# Nanobody recognition of an Algoriphagus M67 family metallopeptidase

Target, an M67 family metallopeptidase from Algoriphagus: MLCITSSVFHQLLDEVEMVPEESCGFLFGKTENGDTKICEIMPVSNVSPDNKEVRFLIDGKDFMRAEKLADDNNLNLTGIYHTHLINSAYPSETDRVSAFPNFSYLIIAIPNLKYSDMKFWKLNKSNQFEEEAFRILN

Starting nanobody: QVQLVESGGGLVQAGGSLRLSCAASGITFSSNTLAWYRQDPGKQRALVARIGIFGYEKYDDSVKGRFTISRDNAKNTVHLQMNSLKPEDTAVYYCNANDSLEEEDYWGQGTQVTVSS

Here is the predicted structure of the unmutated complex.
């Protein structure tokens, strides 16, 4: 169904650990027969004007660039990741209001700047987040 | 058959520079995340620098500002420019290419870098 490759998992940890603000980026994958494999990431700057310890914002130019890169490389722009500096991989109301349909949202909890948990979320038809089951490949 | 061949290692005095190069045959680097790792005796290989397929770069803290990774997809090569070298940079350096989608991981045989005082 939904999985991430071992290399993506380790690259995500490399990017997010020890960063004392919410970090974010794009997730790219390939879908075959209803199964999605996330195989590449694109870290981007958090351009939130305030309090980046509890908020993130992705610049629209980075969004457009990610869409073009996905198309040029025959990949899907599957979703977005961001971090929580607390021990919770659950989305906030702000996360929900800002979310796009059809995207998978990876939330990575890094309490004390160290990885503890990650969960995928997707908006349902009622515009509420539902957790997506996923696997990390060996 | 995939083959990664490193070059550019050697002996250099502290404060000097080296440029490592890695060329590939049997794969096209454009779809691979490329990296340089180092290995000290008795230890696991450690990441020095990585460059993704979209060009994002990641460096170990000990080399930030001194080392620069770059890729040339047209020539199927990756490079590590090593400036302001220190004796603690002495190690065997390995080129790595990772095809995440195919879950394939390729390594060169390594090149020795030795930095003398």
């Amino acid at each position: 169904m939904l999985c991430i490759t071992s290399s993506v998992f380790h690259q995500l940890l490399d990017e997010v650990e020890m960063v004392p603000e919410e970090s974010c980026g794009f997730l790219f994958g390939k879908t075959e027969n209803g199964d999605t494999k996330i195989c590449e990431i694109m870290p981007v700057s958090n351009v939130s004007p305030d309090n980046k310890e509890v908020r993130f914002l992705i610049d629209g130019k980075d969004f457009m660039r990610a869409e073009k890169l996905a198309d040029d490389n025959n990949l899907n722009l599957t979703g977005i990741y961001h971090t929580h500096l607390i021990n919770s991989a659950y989305p906030s109301e702000t996360d929900r209001v800002s979310a796009f349909p059809n995207f998978s949202y990876l939330i990575i909890a890094i309490p004390n700047l160290k990885y503890s948990d990650m969960k995928f979320w997707k908006l349902n038809k009622s515009n509420q987040f539902e957790e997506e089951a996923f696997r990390i490949l060996n | 058959q995939v083959q990664l061949v490193e070059s550019g290692g050697g002996l250099v005095q502290a404060g000097g520079s080296l440029r490592l190069s890695c060329a590939a045959s049997g794969i096209t680097f454009s779809s691979n995340t490329l990296a340089w790792y180092r290995q000290d005796p008795g230890k696991q290989r450690a990441l020095v620098a990585r460059i993704g397929i979209f060009g994002y770069e990641k460096y170990d803290d000990s080399v930030k500002g001194r080392f620069t990774i770059s890729r040339d997809n047209a020539k199927n090569t990756v490079h590590l420019q090593m400036n302001s070298l220190k004796p603690e940079d002495t190690a065997v350096y390995y080129c790595n290419a990772n095809d995440s989608l195919e879950e394939e991981d390729y390594w060169g045989q390594g090149t020795q870098v030795t930095v003398s005082s």

Numbering is sequential along each chain and follows no antibody scheme. Nothing here is measured: all structures and outcomes are predictions.

The site spans helices and strands of the target. In the binder's CDR2 loop, F54 rests against target F28, E40, L69 and N73, while R50 forms a salt bridge with target D14. CDR3 meets target T5, S7, K37 and C39. Each variant is built on and compared with the template, meaning the best design so far.

## 1. S100N/D105S

Predicted affinity improves after S100N/D105S. N100 keeps serine's hydrogen bond to the target C39 backbone, and its longer amide side chain adds bonds to target Q11 and E40. Binder E103 trades its salt bridge with target K37 for contact with S6. Position 105 makes no steady contact, so N100 is the likelier contributor, though it is not tested alone. Both substitutions enter the template.

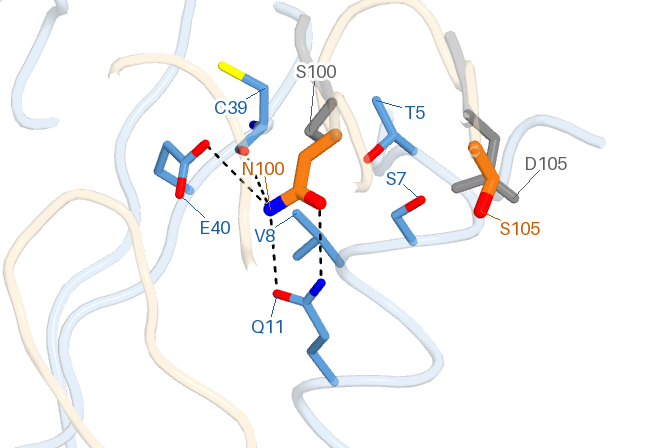
S100N/D105S with target S7, Q11, C39 and E40; old side chains are gray, new ones orange and target residues blue. Only one of the repeated predictions is pictured each time, with dashes for its possible hydrogen bonds; the text goes by what most predictions agree on, which may be fewer bonds.

## 2. I53H/F54Y/Y56M

The computed binding outcome for I53H/F54Y/Y56M is a large loss. The original residues cover target E40, F28, L69 and P43, among others, but the variant cannot be placed reliably. Added polarity at 53 and 54 may suit this partly hydrophobic surface poorly.

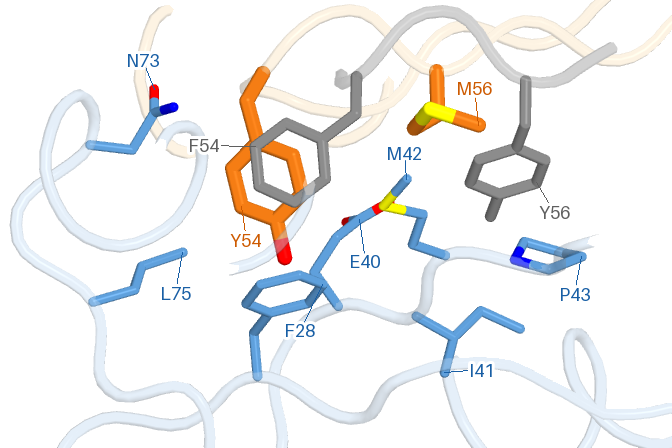
F54Y/Y56M with target F28, E40 and P43.

## 3. R50I/Y56Q/L101Y

With R50I/Y56Q/L101Y in place, the binder is predicted to underperform the template. I50 cannot pair with target D14, and Q56 only grazes target I41, giving up tyrosine's contacts with Q11 and P43. Y101 adds contacts with target K30 and E32, but the losses elsewhere apparently weigh more.

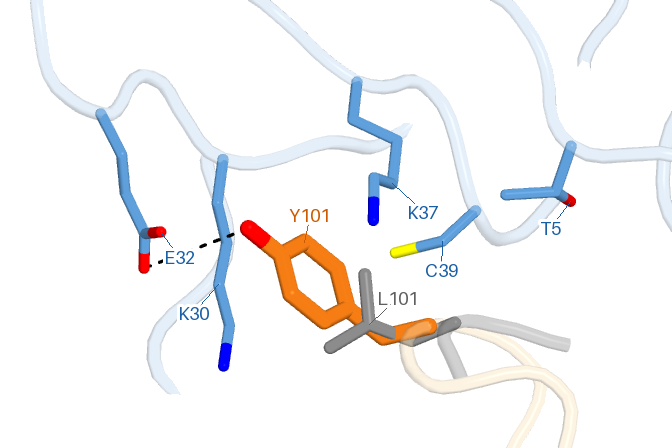
L101Y with target K30, E32 and K37.

## 4. F54L/Y56R

The modelled effect of F54L/Y56R on binding is strongly negative. No dependable arrangement of the complex emerges. Two aromatic rings disappear, one from target F28 and L69 and one from I41 and P43, and a smaller aliphatic group and a charge may replace them badly.

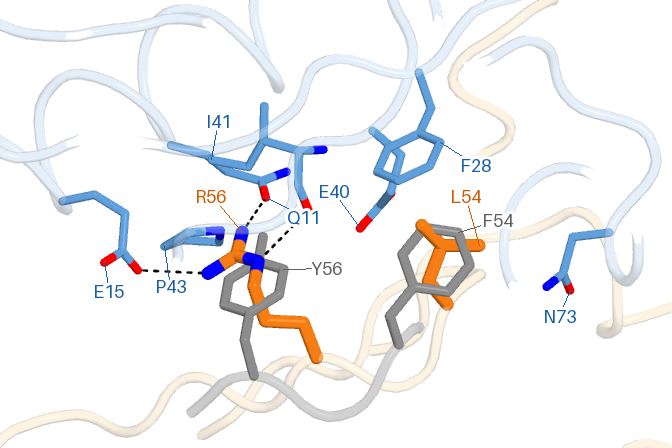
F54L/Y56R with target F28, I41 and P43.

## 5. G52T/Y56V/L101Y

According to the prediction, G52T/Y56V/L101Y makes the binder better at holding the target. Y101 retains leucine's packing against target K37 and C39, extends to K30, and hydrogen-bonds to E32 and the K37 backbone. V56 still covers target P43, and T52 brushes target Q11 and E40. Unlike variant 3, this one keeps R50, which may let the tyrosine's contacts pay off. It becomes the template.

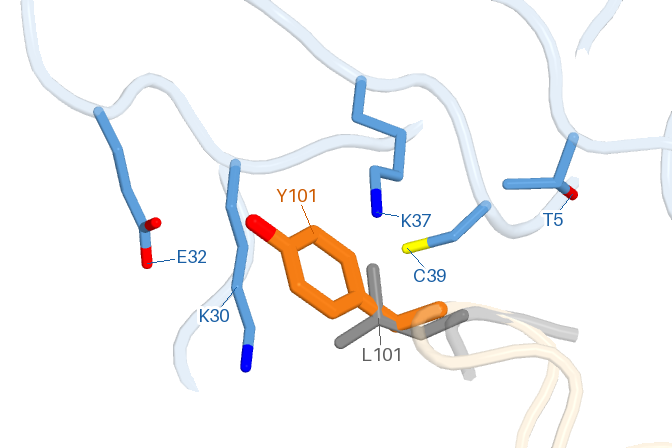
L101Y with target K30, E32, K37 and C39.

## 6. T33A/Y101E/E103D

The T33A/Y101E/E103D variant's predicted affinity sinks below the template's. E101 gains a salt bridge with target K30 but loses the E32 bond and K37 packing, while binder N100 leaves target C39. D103 keeps most of glutamate's contacts, and position 33 has none. An exposed ion pair may be a poor exchange for the ring.

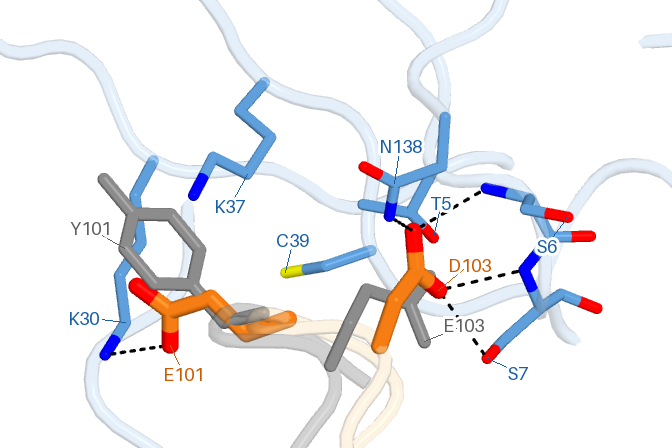
Y101E/E103D with target S6, S7, K30 and K37.

## 7. R50T/V56L/N100L

Expected affinity is greatly reduced after R50T/V56L/N100L, and the binding geometry is uncertain. Threonine lacks the charge to pair with target D14, and leucine cannot reproduce the N100 side chain's hydrogen bonds around target C39 and E40. Either loss could contribute.

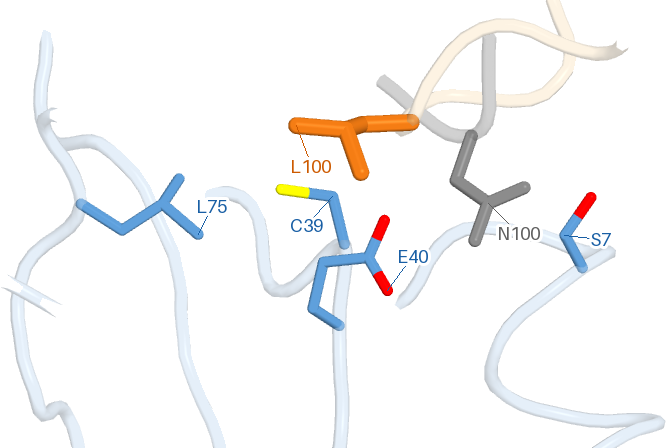
N100L laid onto the template's pose, with target S7, C39 and E40.

## 8. F54W/Y101W/E103D

For F54W/Y101W/E103D, the predicted outcome is a large loss of binding. Tryptophan may be too bulky for the space F54 occupies beside target F28 and L69, and W101 lacks the hydroxyl for target E32. Without a trustworthy model of the complex, both explanations are tentative.

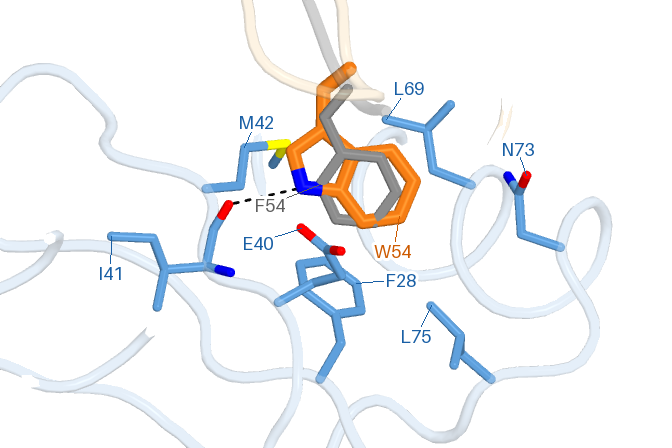
F54W with target F28, E40 and L69.

## 9. R50T/N98L/Y101D

Carrying R50T/N98L/Y101D, the binder is expected to fall far short of the template. T50 loses the salt bridge to target D14, and L98 the hydrogen bond to target S7. D101 pairs with target K30 and K37 but drops the E32 bond. The new ion pairs apparently cannot compensate.

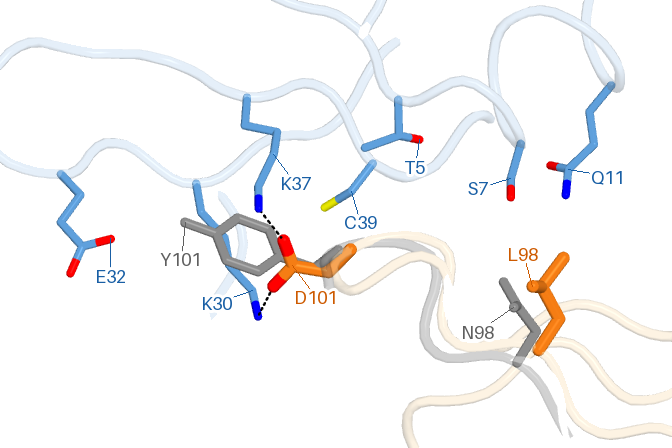
N98L/Y101D with target S7, K30 and K37.

## 10. R50S/F54I/Y101W

The computed effect of R50S/F54I/Y101W on binding is strongly negative, leaving the binder's position unresolved. Removing both the charge facing target D14 and the flat ring against target F28 plausibly undermines CDR2, although W101 may share the blame.

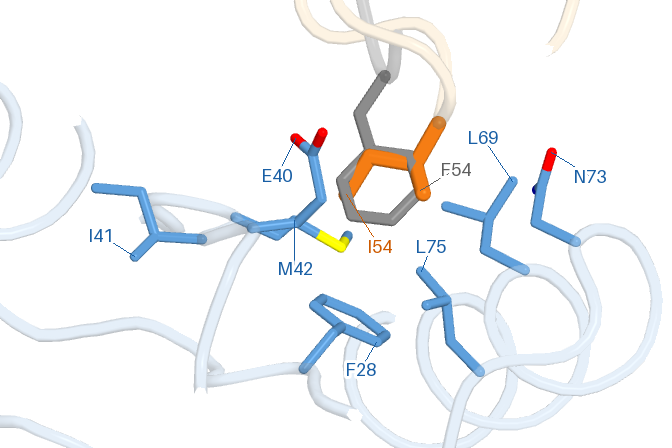
F54I with target F28, I41 and L69.

## 11. I53V/Y101F

In the prediction, I53V/Y101F makes the binder worse at holding the target. Each substitution trims one small group. F101 preserves the ring packing but cannot hydrogen-bond to target E32, and V53 keeps target E40 but no longer reaches N73. This suggests that the hydroxyl, the extra carbon or both are useful.

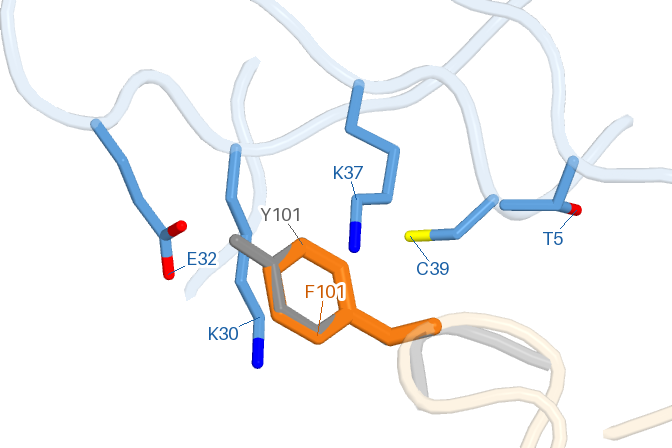
Y101F with target K30, E32 and K37.

## 12. F54Y/Y101I

The F54Y/Y101I variant's modelled affinity drops far below the template's, and its placement is unreliable. A hydroxyl is added near hydrophobic target F28 and L69, where burial may be costly, while the tyrosine that reaches target E32 is removed.

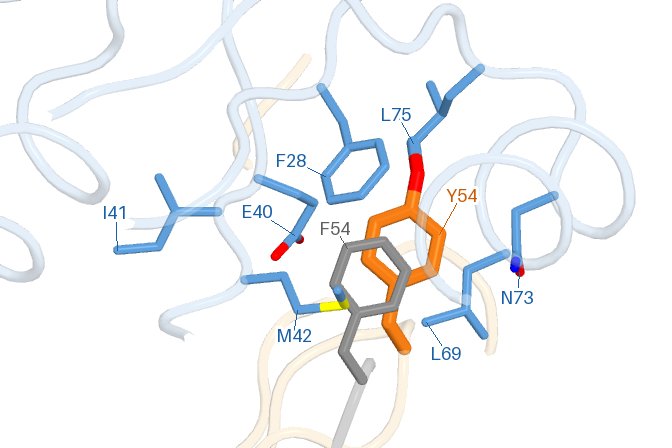
F54Y with target F28, E40 and L69.

## 13. T33H/V56I/E103K

Predicted affinity is sharply reduced after T33H/V56I/E103K. K103 abandons glutamate's hydrogen bonds to target T5, S6 and S7 for the backbone of N138. S6 and S7 begin a helix, where free backbone NH groups generally favor an anion, so charge reversal is a plausible cause. The salt bridge from binder R50 also disappears, although H33 gains target E40 and I56 keeps target P43.

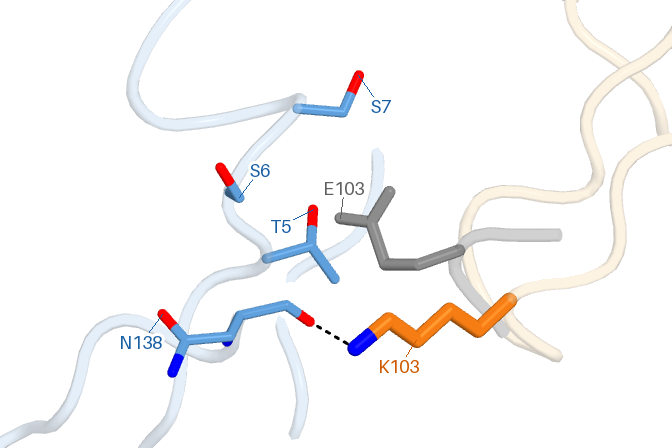
E103K with target T5, S6, S7 and N138.

## 14. E57I/N98H/E104T

The computed binding outcome for E57I/N98H/E104T is a gain. H98 hydrogen-bonds to target S7 just as asparagine does, and positions 57 and 104 have no steady target contact before or after. The contacts do not explain the improvement. All three substitutions join the template.

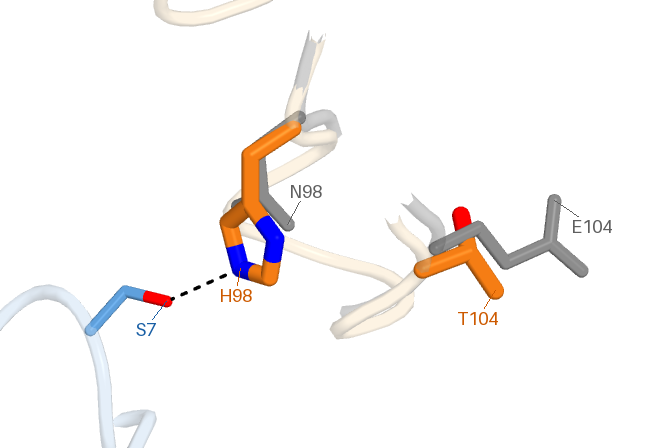
N98H/E104T with target S7.

## 15. I53Y/E103S

With I53Y/E103S in place, the binder is predicted to trail the template. Y53 exchanges packing against target E40 for packing and a hydrogen bond with N73. Short, neutral S103 loses the bonds to target S6 and S7, again suggesting that this helix end prefers a carboxylate.

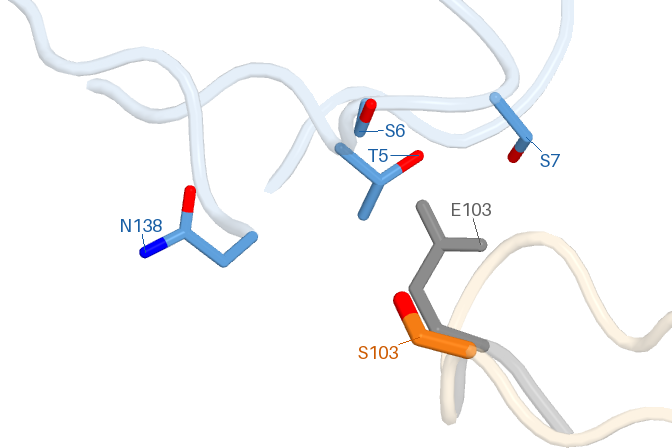
E103S with target T5, S6 and S7.

## 16. T52K/F54Y/V56I

The predicted effect of T52K/F54Y/V56I on binding is strongly negative. As in the other F54Y variants, no convincing complex forms, consistent with an unwelcome hydroxyl near target F28 and L69. The long K52 could also crowd the interface near target Q11.

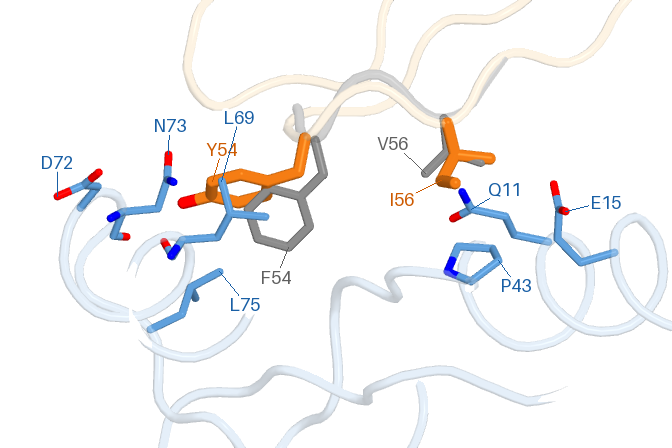
F54Y/V56I laid onto the template's pose, with target P43, L69 and N73.

## 17. T52S/I53F

By the calculation, T52S/I53F makes the binder much worse at holding the target. S52 loses only a glancing contact with target Q11, while F53 keeps target E40 and adds N73. These modest changes leave the large loss unexplained.

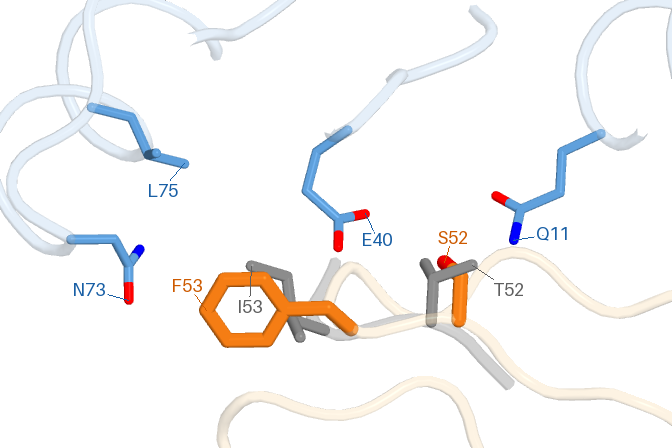
T52S/I53F with target Q11, E40 and N73.

## 18. R50I/I53F/Y101W

The R50I/I53F/Y101W variant's expected affinity falls far below the template's. Target D14 loses its salt bridges to both binder R50 and K58, the latter turning to target E15. W101 packs much like tyrosine but misses the bond to target E32. The added contact of F53 with target N73 apparently cannot offset these polar losses.

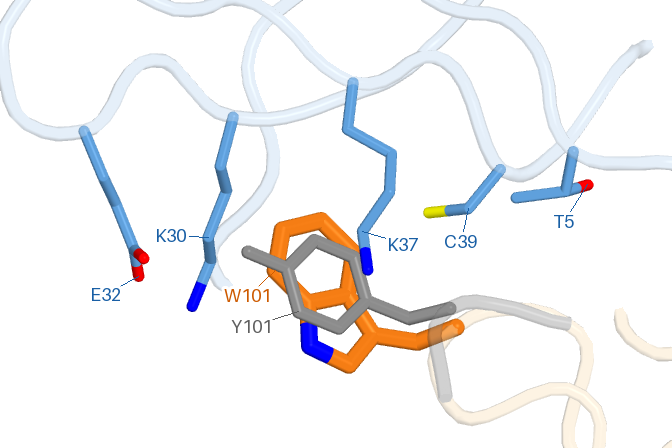
Y101W with target K30, E32 and K37.

## What the target wants from a binder

The best design is variant 14, predicted to bind far better than the start. It carries G52T/Y56V/E57I/N98H/S100N/L101Y/E104T/D105S.

Final sequence: QVQLVESGGGLVQAGGSLRLSCAASGITFSSNTLAWYRQDPGKQRALVARITIFGVIKYDDSVKGRFTISRDNAKNTVHLQMNSLKPEDTAVYYCNAHDNYEETSYWGQGTQVTVSS

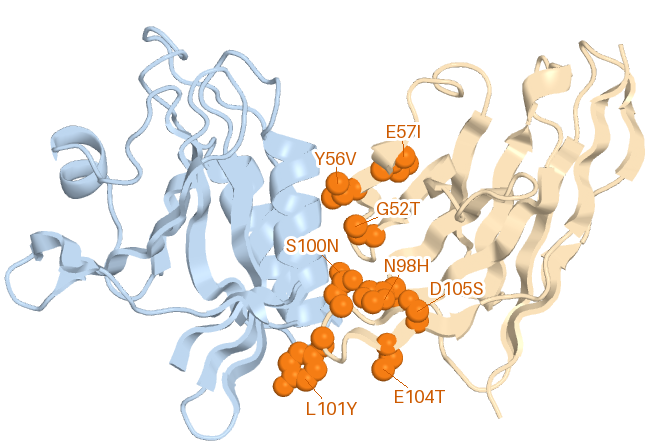
The final complex, with the target pale blue, the binder pale orange and side chains that differ from the start as orange spheres.

Every variant combines substitutions, so preferences at single positions are inferred. In CDR2, the predictions favor arginine at 50, joined by K58 against target D14, and phenylalanine at 54 against target F28 and L69. Isoleucine at 53 suits the spot beside target E40, and valine at 56 suffices to cover target P43.

In CDR3, they favor well-placed hydrogen bonds: histidine at 98 for target S7, asparagine at 100 for target C39 and E40, and glutamate at 103 for the helix end at target S6 and S7. Tyrosine at 101 supplies both a ring for target K30 and K37 and a hydroxyl for E32.

The predictions argue against replacing R50 or F54, resizing I53, exchanging Y101 for an acid or another hydrophobic residue, and shortening E103 or reversing its charge. Every variant containing such a change is predicted to bind worse, even when it gains new contacts.